The starting design is a nanobody set against a largely helical site on a DUF1844 domain-containing protein from Planctomycetota. All structures and binding effects described here are model predictions, not experimental findings.

Target sequence: MSETEATILSRLVDPETPTLSEEAARSILAMRFSADDEATMHVLLDKANAGTITPDEQEVADTYERIGHMLALMQSKARLSLKDSPSAA

Starting nanobody: QVQLQESGGGLVQPGGSLRLSCAASGFTSFINVMGWFRQAPGKEREFVAASTLIDGATNYADSVKGRFTISTDNAKNTVYLQMNSLNSGDTAVYYCAAAFYRPSFADDEDDYNYWGQGTQVTVSS

Computed backbone of the complex, before any changes:
């Protein structure tokens, strides 16, 4: 993922600002890749480590990395938002 | 394949401290969680601590809160476990583990994709 893309995503998500409602934050933390997507990521990583990954497969891996990074930023914001929520509620 | 190698285990007296390290080799793309589990003789493996790499969020088992600290050095692809105030209940084989983009709490061993071989920690007087 390019440095410009990472910077744009960080500004868009704004993960250091804990503005999500508790309900929204919990929904975001429940998001995860499907089992099929995780199996695909596992295969792509193994091929990269073995030096057998093709250019088309590398493009798919880059796509997973971009989407995964965005998910991680959203979940960072969600964790911070729950930390600021009333604990007894 | 991603390989995880633990180090830093050993024999320590009660009340002592030990620092475990885990180095990841190979391409570590997609990995966003690293953590530690432990298994005492005759017991099931249990969660100890985990950290998310994107923001450094941490989760600890209740039995180690306030005594253990997990940290990461992303430049070296390494996770650490600083263990203070050790007692006999901490005697175990400690395993490093890594997971893809997982929920922040990551305390379920079935969520982890890669595992190290383990390093022995023994607390005895």
């Amino acid at each position: 993922m390019s440095e410009t893309e990472a910077t744009i995503l960080s500004r868009l998500v704004d993960p250091e600002t804990p503005t999500l409602s508790e309900e929204a934050a919990r929904s975001i933390l429940a998001m995860r890749f499907s089992a099929d997507d995780e199996a695909t990521m596992h295969v792509l990583l193994d091929k990269a480590n073995a030096g057998t990954i093709t250019p088309d497969e590398q493009e798919v891996a880059d796509t997973y990395e971009r989407i995964g990074h965005m998910l991680a930023l959203m979940q960072s914001k969600a964790r911070l938002s729950l930390k600021d929520s009333p604990s007894a509620a | 394949q991603v390989q995880l190698q633990e180090s830093g285990g050993g024999l320590v007296q009660p009340g002592g401290s030990l620092r475990l390290s885990c180095a990841a080799s190979g391409f570590t793309s997609f990995i966003n969680v690293m953590g530690w589990f432990r298994q005492a003789p005759g017991k099931e493996r249990e969660f100890v601590a985990a950290s998310t790499l994107i923001d450094g969020a941490t989760n600890y088992a209740d039995s180690v809160k306030g005594r253990f600290t997990i940290s990461t050095d992303n430049a070296k692809n390494t996770v650490y476990l600083q263990m203070n105030s050790l007692n006999s209940g901490d005697t175990a084989v400690y395993y490093c583990a890594a997971a893809f983009y997982r929920p922040s709490f990551a305390d379920d061993e079935d969520d982890y994709n890669y595992w190290g071989q383990g390093t022995q920690v023994t607390v005895s007087s």

Residues are numbered sequentially along each chain, without an antibody numbering scheme. The binder's CDR1 lies against target Met41, Leu45, Ala48 and Asn49 and reaches across to Ala61, Tyr64 and Glu65. CDR2 meets the target helix bearing Ala72, Leu73, Ser76 and Arg79. CDR3 covers target Phe33, Glu38, Met41, His42, Leu45 and Gly68 and forms salt bridges with Arg32 and Glu38. Framework Val2 also touches target Leu45. Each round is compared with the reference, the best design so far, which is initially this one.

## Round 1: F30I and T52Y

Binder Phe30, in CDR1, rests on target Met41, Leu45, Ala61, Tyr64 and Glu65, while Thr52, in CDR2, grazes target Arg79. In the prediction, the F30I and T52Y swaps seem to hurt badly. The variant cannot be placed with confidence, so its contacts are unknown. A β-branched isoleucine may fit the phenylalanine site poorly, or tyrosine may crowd position 52. Neither swap is kept.

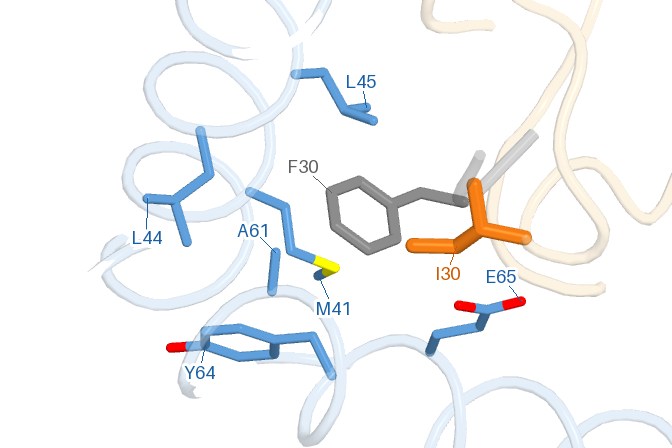
F30I near target Met41, Leu45, Tyr64 and Glu65, with the old side chain gray, the new one orange and target residues blue. Here and below, any dashes link polar atoms that lie close in one sampled model; the text counts only contacts that most of the models share.

## Round 2: P103L, D111L and Y114R

In CDR3, Pro103 brushes target Leu29 and Gln75, and Asp111 forms a salt bridge with target Arg32. Binder Tyr114 lies on target His42 and Leu45, hydrogen-bonding to the histidine. The bottom line on P103L, D111L and Y114R is much poorer predicted binding. No reliable pose emerges. The swaps remove a loop constraint, an acidic partner and an aromatic ring at once, and any of these could matter. The reference stands.

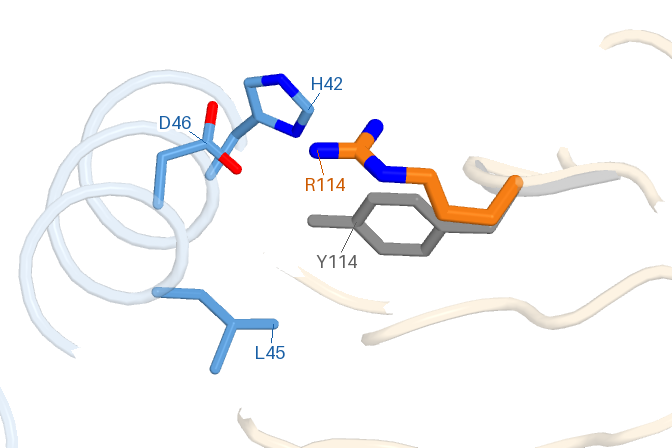
Y114R near target His42, Leu45 and Asp46, with the variant laid onto the earlier design's pose.

## Round 3: G26Y and F100V

Binder Gly26, in CDR1, just reaches target Asn49, and Phe100, in CDR3, sits against target Glu38, Met41, His42 and Leu45. The computed binding call for G26Y with F100V is a large loss. The pose is again uncertain. Valine is probably too short to cover the ring's footprint, although replacing glycine could also strain CDR1. Both swaps are dropped.

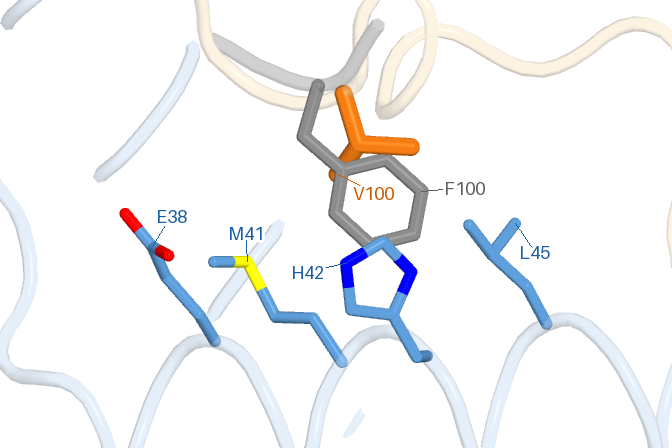
F100V beside target Glu38, Met41, His42 and Leu45.

## Round 4: F27I and F30M

In CDR1, Phe27 leans on target Ala48 and Asn49, with a backbone hydrogen bond to the latter, and Phe30 occupies the patch between target Met41 and Tyr64. Once F27I and F30M are introduced, the modelled interaction strengthens. Ile27 keeps the old contacts and adds target Leu45, while Met30 lets go of target Ala61 and Tyr64. Binder Ile31 now touches target Leu45, binder Phe105 meets target Arg79, and binder Tyr114 hydrogen-bonds to target Asp46. Closer nonpolar packing around Leu45 plausibly explains the gain. This variant becomes the reference.

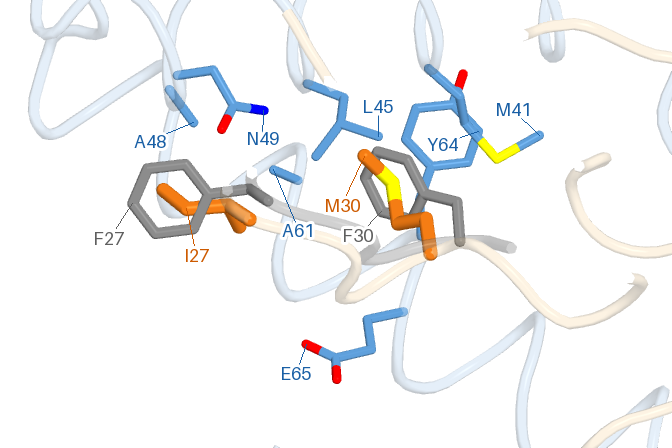
F27I and F30M among target Met41, Leu45, Ala48, Asn49, Tyr64 and Glu65.

## Round 5: T52W and S104Q

Binder Thr52 and, in CDR3, Ser104 each make only glancing contact with target Arg79. With T52W and S104Q included, the binder is expected to underperform the reference. Trp52 settles on target Arg79 and Gln104 on target Leu29, but binder Ile31, Tyr101 and Phe105 lose target Leu45, Met41 and Arg79, respectively. The larger side chains may nudge neighboring loops out of place. Neither is retained.

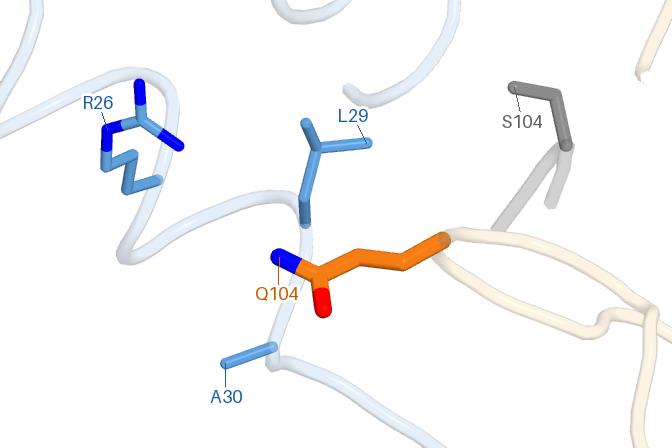
S104Q near target Arg26, Leu29 and Ala30, with the old binder laid onto the new pose.

## Round 6: Y101M and D111Y

In CDR3, Tyr101 lies against target Phe33, Met41 and Gly68, and Asp111 pairs with target Arg32. Y101M with D111Y registers as a large predicted regression from the reference. Met101 keeps target Phe33 and finds Ala72 but leaves Met41 and Gly68. Tyr111 only skims target Arg32, and binder Ile54 slips off target Leu73. The cost probably comes from losing the salt bridge, the flat ring over the glycine, or both. The variant is set aside.

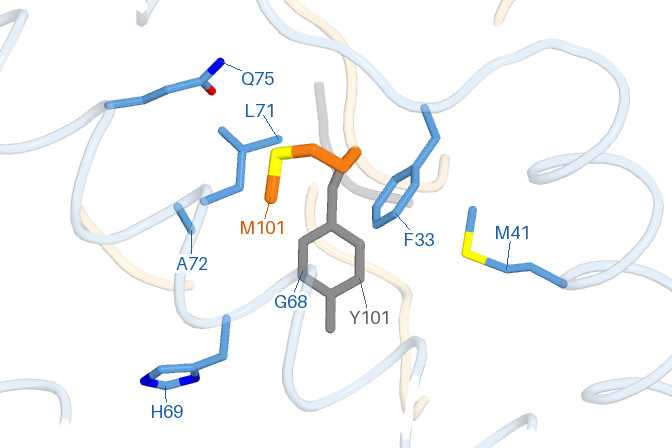
Y101M near target Phe33, Met41, Gly68 and Ala72.

## Round 7: I27L and S104Y

Binder Ile27 contacts target Leu45, Ala48 and Asn49, whereas Ser104 hardly reaches target Arg79. The I27L and S104Y swaps seem to hurt predicted binding severely. Leu27 retains target Leu45 and the backbone hydrogen bond but no longer packs against Ala48 or Asn49. Tyr104 lies on target Arg79. Binder Tyr101 loses target Met41, and binder Tyr114 shifts its hydrogen bond from target Asp46 to His42. Branching at position 27 may matter, though the added bulk at 104 could equally be responsible. The reference is unchanged.

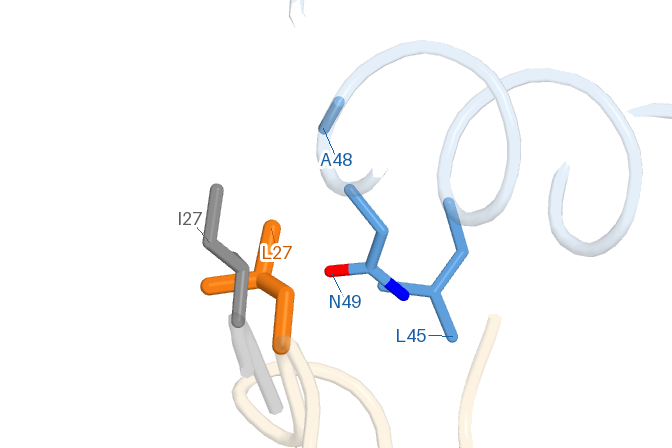
I27L beside target Leu45, Ala48 and Asn49.

## Round 8: M30F, T52V and R102K

Binder Met30 touches target Met41, Leu45 and Glu65, and Thr52 grazes target Arg79. Arg102, in CDR3, forms a salt bridge with target Glu38 while sitting near the like-charged target Arg32. For M30F, T52V and R102K together, the result is improved predicted binding. Phe30 regains target Ala61 and Tyr64, Val52 packs against target Arg79, and Lys102 keeps both charge relationships. Binder Ile31 and Phe105 lose their contacts. Valine, about the size of threonine, may suit the arginine's aliphatic stem without crowding it, but no swap can be credited alone. All three carry forward.

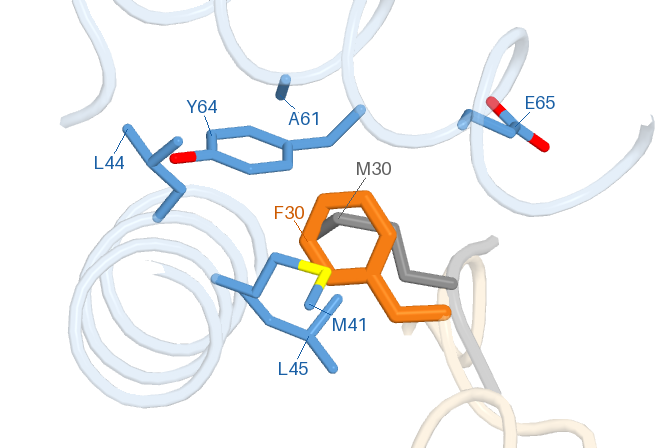
M30F among target Met41, Leu45, Ala61, Tyr64 and Glu65.

## Round 9: T28F and F100Y

Binder Thr28, in CDR1, lightly touches target Leu45, and Phe100 rests on target Met41, His42 and Leu45. The predicted call for T28F with F100Y is a loss. Phe28 finds no stable partner. Tyr100 hydrogen-bonds to target His42 and touches Glu38 but leaves Met41 and Leu45, while binder Tyr114 loses its bond to target Asp46. The hydroxyl may draw the ring away from more valuable nonpolar contacts. Both swaps are discarded.

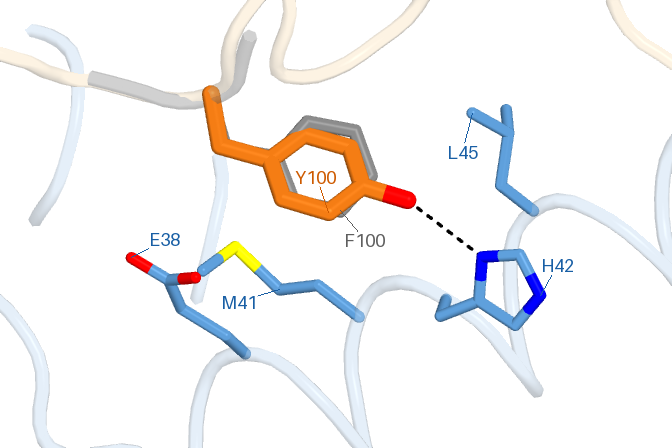
F100Y beside target Glu38, Met41, His42 and Leu45.

## Round 10: F30M and N113H

Binder Phe30 again spans the patch from target Met41 to Tyr64, and Asn113, in CDR3, brushes target Glu38 and His42. Once F30M and N113H are introduced, the computed interaction persists essentially unaltered. Met30 gives up target Ala61 and Tyr64, while binder Ile31 regains target Leu45. His113 packs against and hydrogen-bonds to target His42, and binder Lys102 is no longer close to target Arg32. These effects may cancel, and methionine appears tolerable at position 30. The reference stays.

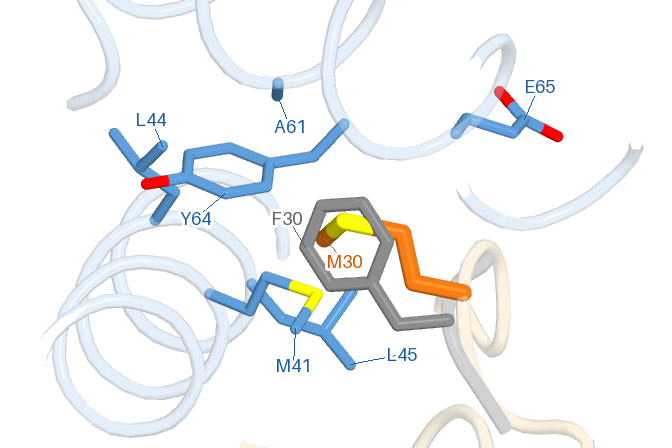
F30M near target Met41, Leu45, Ala61, Tyr64 and Glu65.

## Round 11: S29T, S104R and N113H

The outgoing binder residues all make marginal contacts: Ser29, in CDR1, with target Leu45 and Glu65, Ser104 with target Arg79, and Asn113 with target Glu38 and His42. With S29T, S104R and N113H in place, the binder is predicted to track the reference closely. Thr29 rests on target Glu65, Arg104 approaches the like-charged target Arg26, and His113 remains peripheral. A little extra packing may be offset by repulsion. None is adopted here.

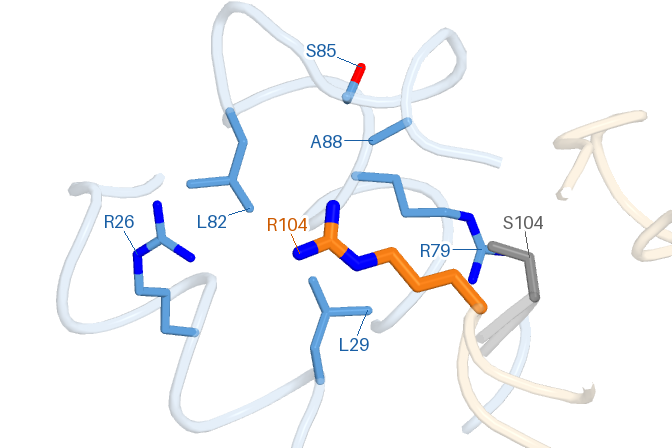
S104R near target Arg26, Leu29 and Arg79.

## Round 12: I54V, Y101F and P103S

Binder Ile54, in CDR2, sits on target Ala72 and Leu73, and Tyr101 on target Phe33, Met41 and Gly68. Binder Pro103 skims target Leu29, Gln75 and Arg79. The I54V, Y101F and P103S combination is a modelled regression from the reference. Val54 no longer reaches target Leu73, Phe101 exchanges target Met41 for Glu65, and Ser103 makes a backbone hydrogen bond to target Gln75. That bond probably cannot repay the lost nonpolar contacts and a looser loop. The swaps are not kept.

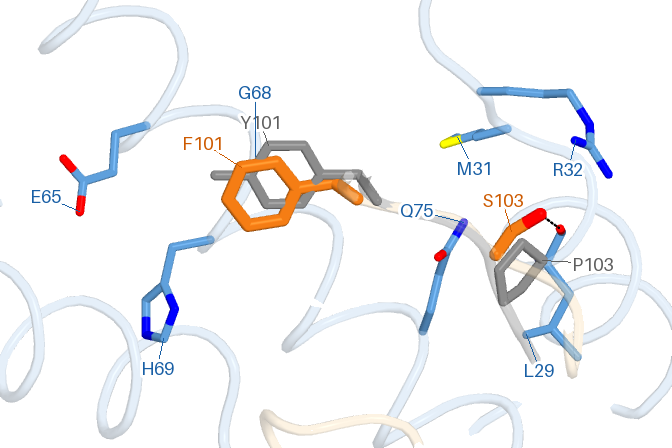
Y101F and P103S near target Leu29, Glu65, Gly68 and Gln75.

## Round 13: P103T and Y114D

Binder Pro103 lightly contacts target Leu29, Gln75 and Arg79. Binder Tyr114 packs against target His42 and Leu45 and hydrogen-bonds to His42 and Asp46. By the prediction, P103T and Y114D seem to hurt greatly. Thr103 stays marginal, and Asp114 holds only target His42. Binder Val2 and Ala57 lose target Leu45 and Arg79, respectively, although binder Gln1 and Asn113 gain hydrogen bonds. Uncovering Leu45 and placing an acid near target Asp46 are likely penalties, as is losing the proline. The reference holds.

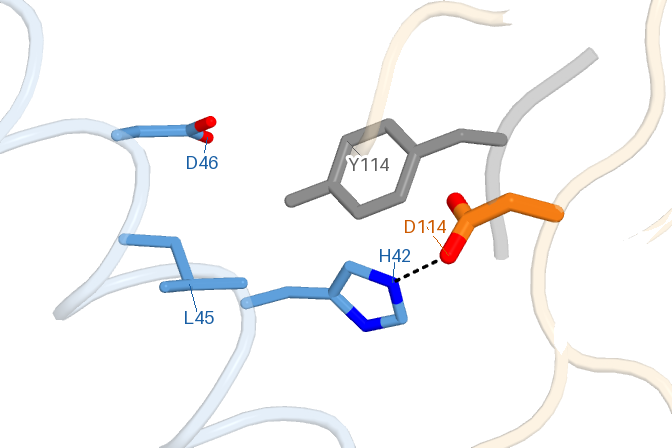
Y114D beside target His42, Leu45 and Asp46.

## Round 14: Y101W and F105E

Binder Tyr101 covers target Phe33, Met41 and Gly68, while Phe105, also in CDR3, has no lasting target contact. The net result of Y101W and F105E is poorer computed binding. Trp101 keeps the old partners and adds target Glu65, His69 and Ala72, and the backbone of binder Phe30 hydrogen-bonds to Glu65. Glu105 stays clear of the target. The contacts do not explain the decline, and both swaps are dropped.

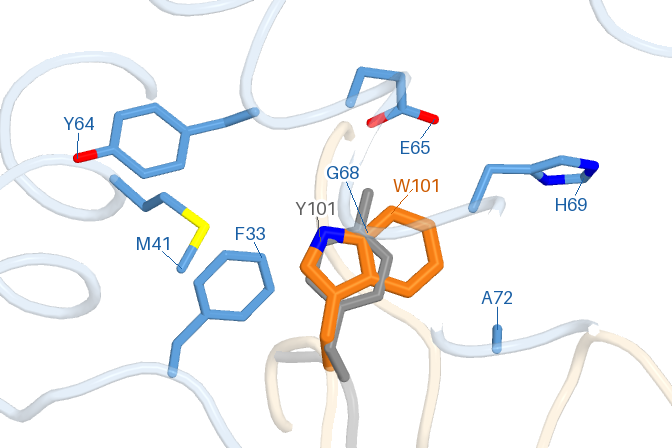
Y101W among target Phe33, Met41, Glu65, Gly68, His69 and Ala72.

## Round 15: F105P and N113H

Binder Phe105 makes no consistent contact, and Asn113 just reaches target Glu38 and His42. The modelled binding call for F105P with N113H is a gain. Pro105 is also out of contact, while His113 packs against target Glu38. Binder Pro103 now settles on target Leu29 and Gln75, with a backbone hydrogen bond to Arg79. Because N113H gave no net gain in rounds 10 and 11, the new proline may help by shaping CDR3, though it is never tested alone. This variant becomes the reference.

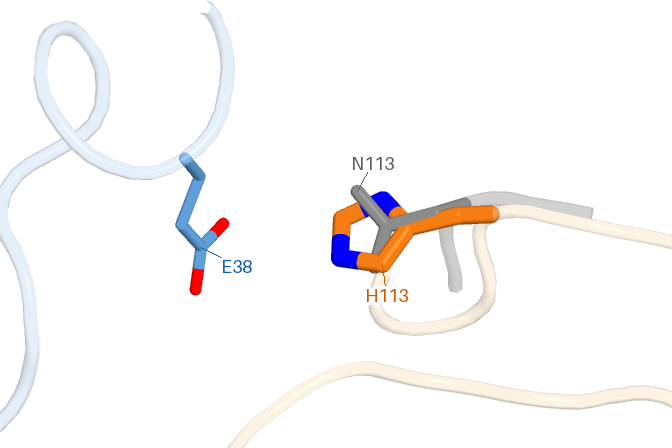
N113H beside target Glu38.

## Round 16: I54T and D55V

In CDR2, Ile54 rests on target His69, Ala72 and Leu73. Binder Asp55 touches and hydrogen-bonds to target Ser76 and forms a salt bridge with target Arg79. Once I54T and D55V are introduced, the predicted interaction weakens sharply. Thr54 loses stable contact, Val55 merely touches target Ser76, and binder Pro103 leaves target Gln75. The swaps put a polar group at a largely nonpolar patch and a nonpolar group at a charged one, which likely undoes the grip of CDR2. Neither is retained.

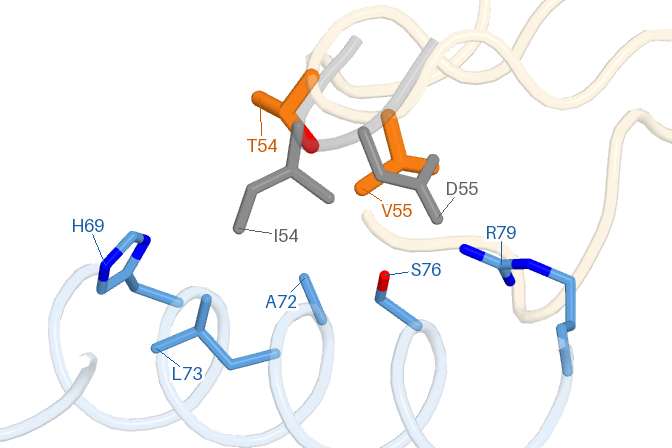
I54T and D55V along target His69, Ala72, Leu73, Ser76 and Arg79.

## Final design and target preferences

The best design overall is that of round 15, which carries F27I, T52V, R102K, F105P and N113H. Its interface is modelled with confidence, and it is predicted to bind far better than the start.

Final nanobody: QVQLQESGGGLVQPGGSLRLSCAASGITSFINVMGWFRQAPGKEREFVAASVLIDGATNYADSVKGRFTISTDNAKNTVYLQMNSLNSGDTAVYYCAAAFYKPSPADDEDDYHYWGQGTQVTVSS

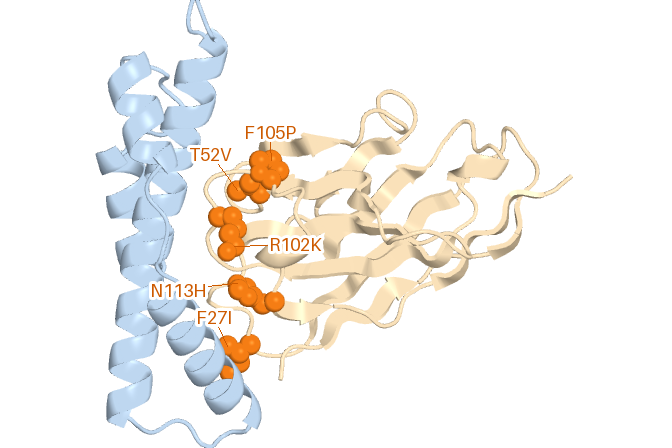
The whole final complex, with the target pale blue, the binder pale orange and side chains that differ from the start as orange spheres.

Since swaps are always made in groups, preferences at single positions are inferences. The predictions favor thorough nonpolar coverage of target Met41 and Leu45, supplied by binder Val2, Ile27, Phe30 (or methionine), Phe100 and Tyr114, the last also hydrogen-bonding to target His42 and Asp46. They favor tyrosine at binder position 101 over target Phe33 and Gly68, isoleucine at 54 to reach target Leu73, and a compact valine at 52.

Around this surface, the predictions favor complementary charges: binder Asp55 for target Arg79, Asp111 for target Arg32, and a basic residue at 102 for target Glu38. Prolines at binder positions 103 and 105 appear to seat CDR3, with His113 an acceptable edge contact. They disfavor large aromatics at binder position 52, shorter side chains at 54 and 100, loss of the ring at 114 or the interface aspartates, and new hydrogen bonds gained at the expense of nonpolar packing.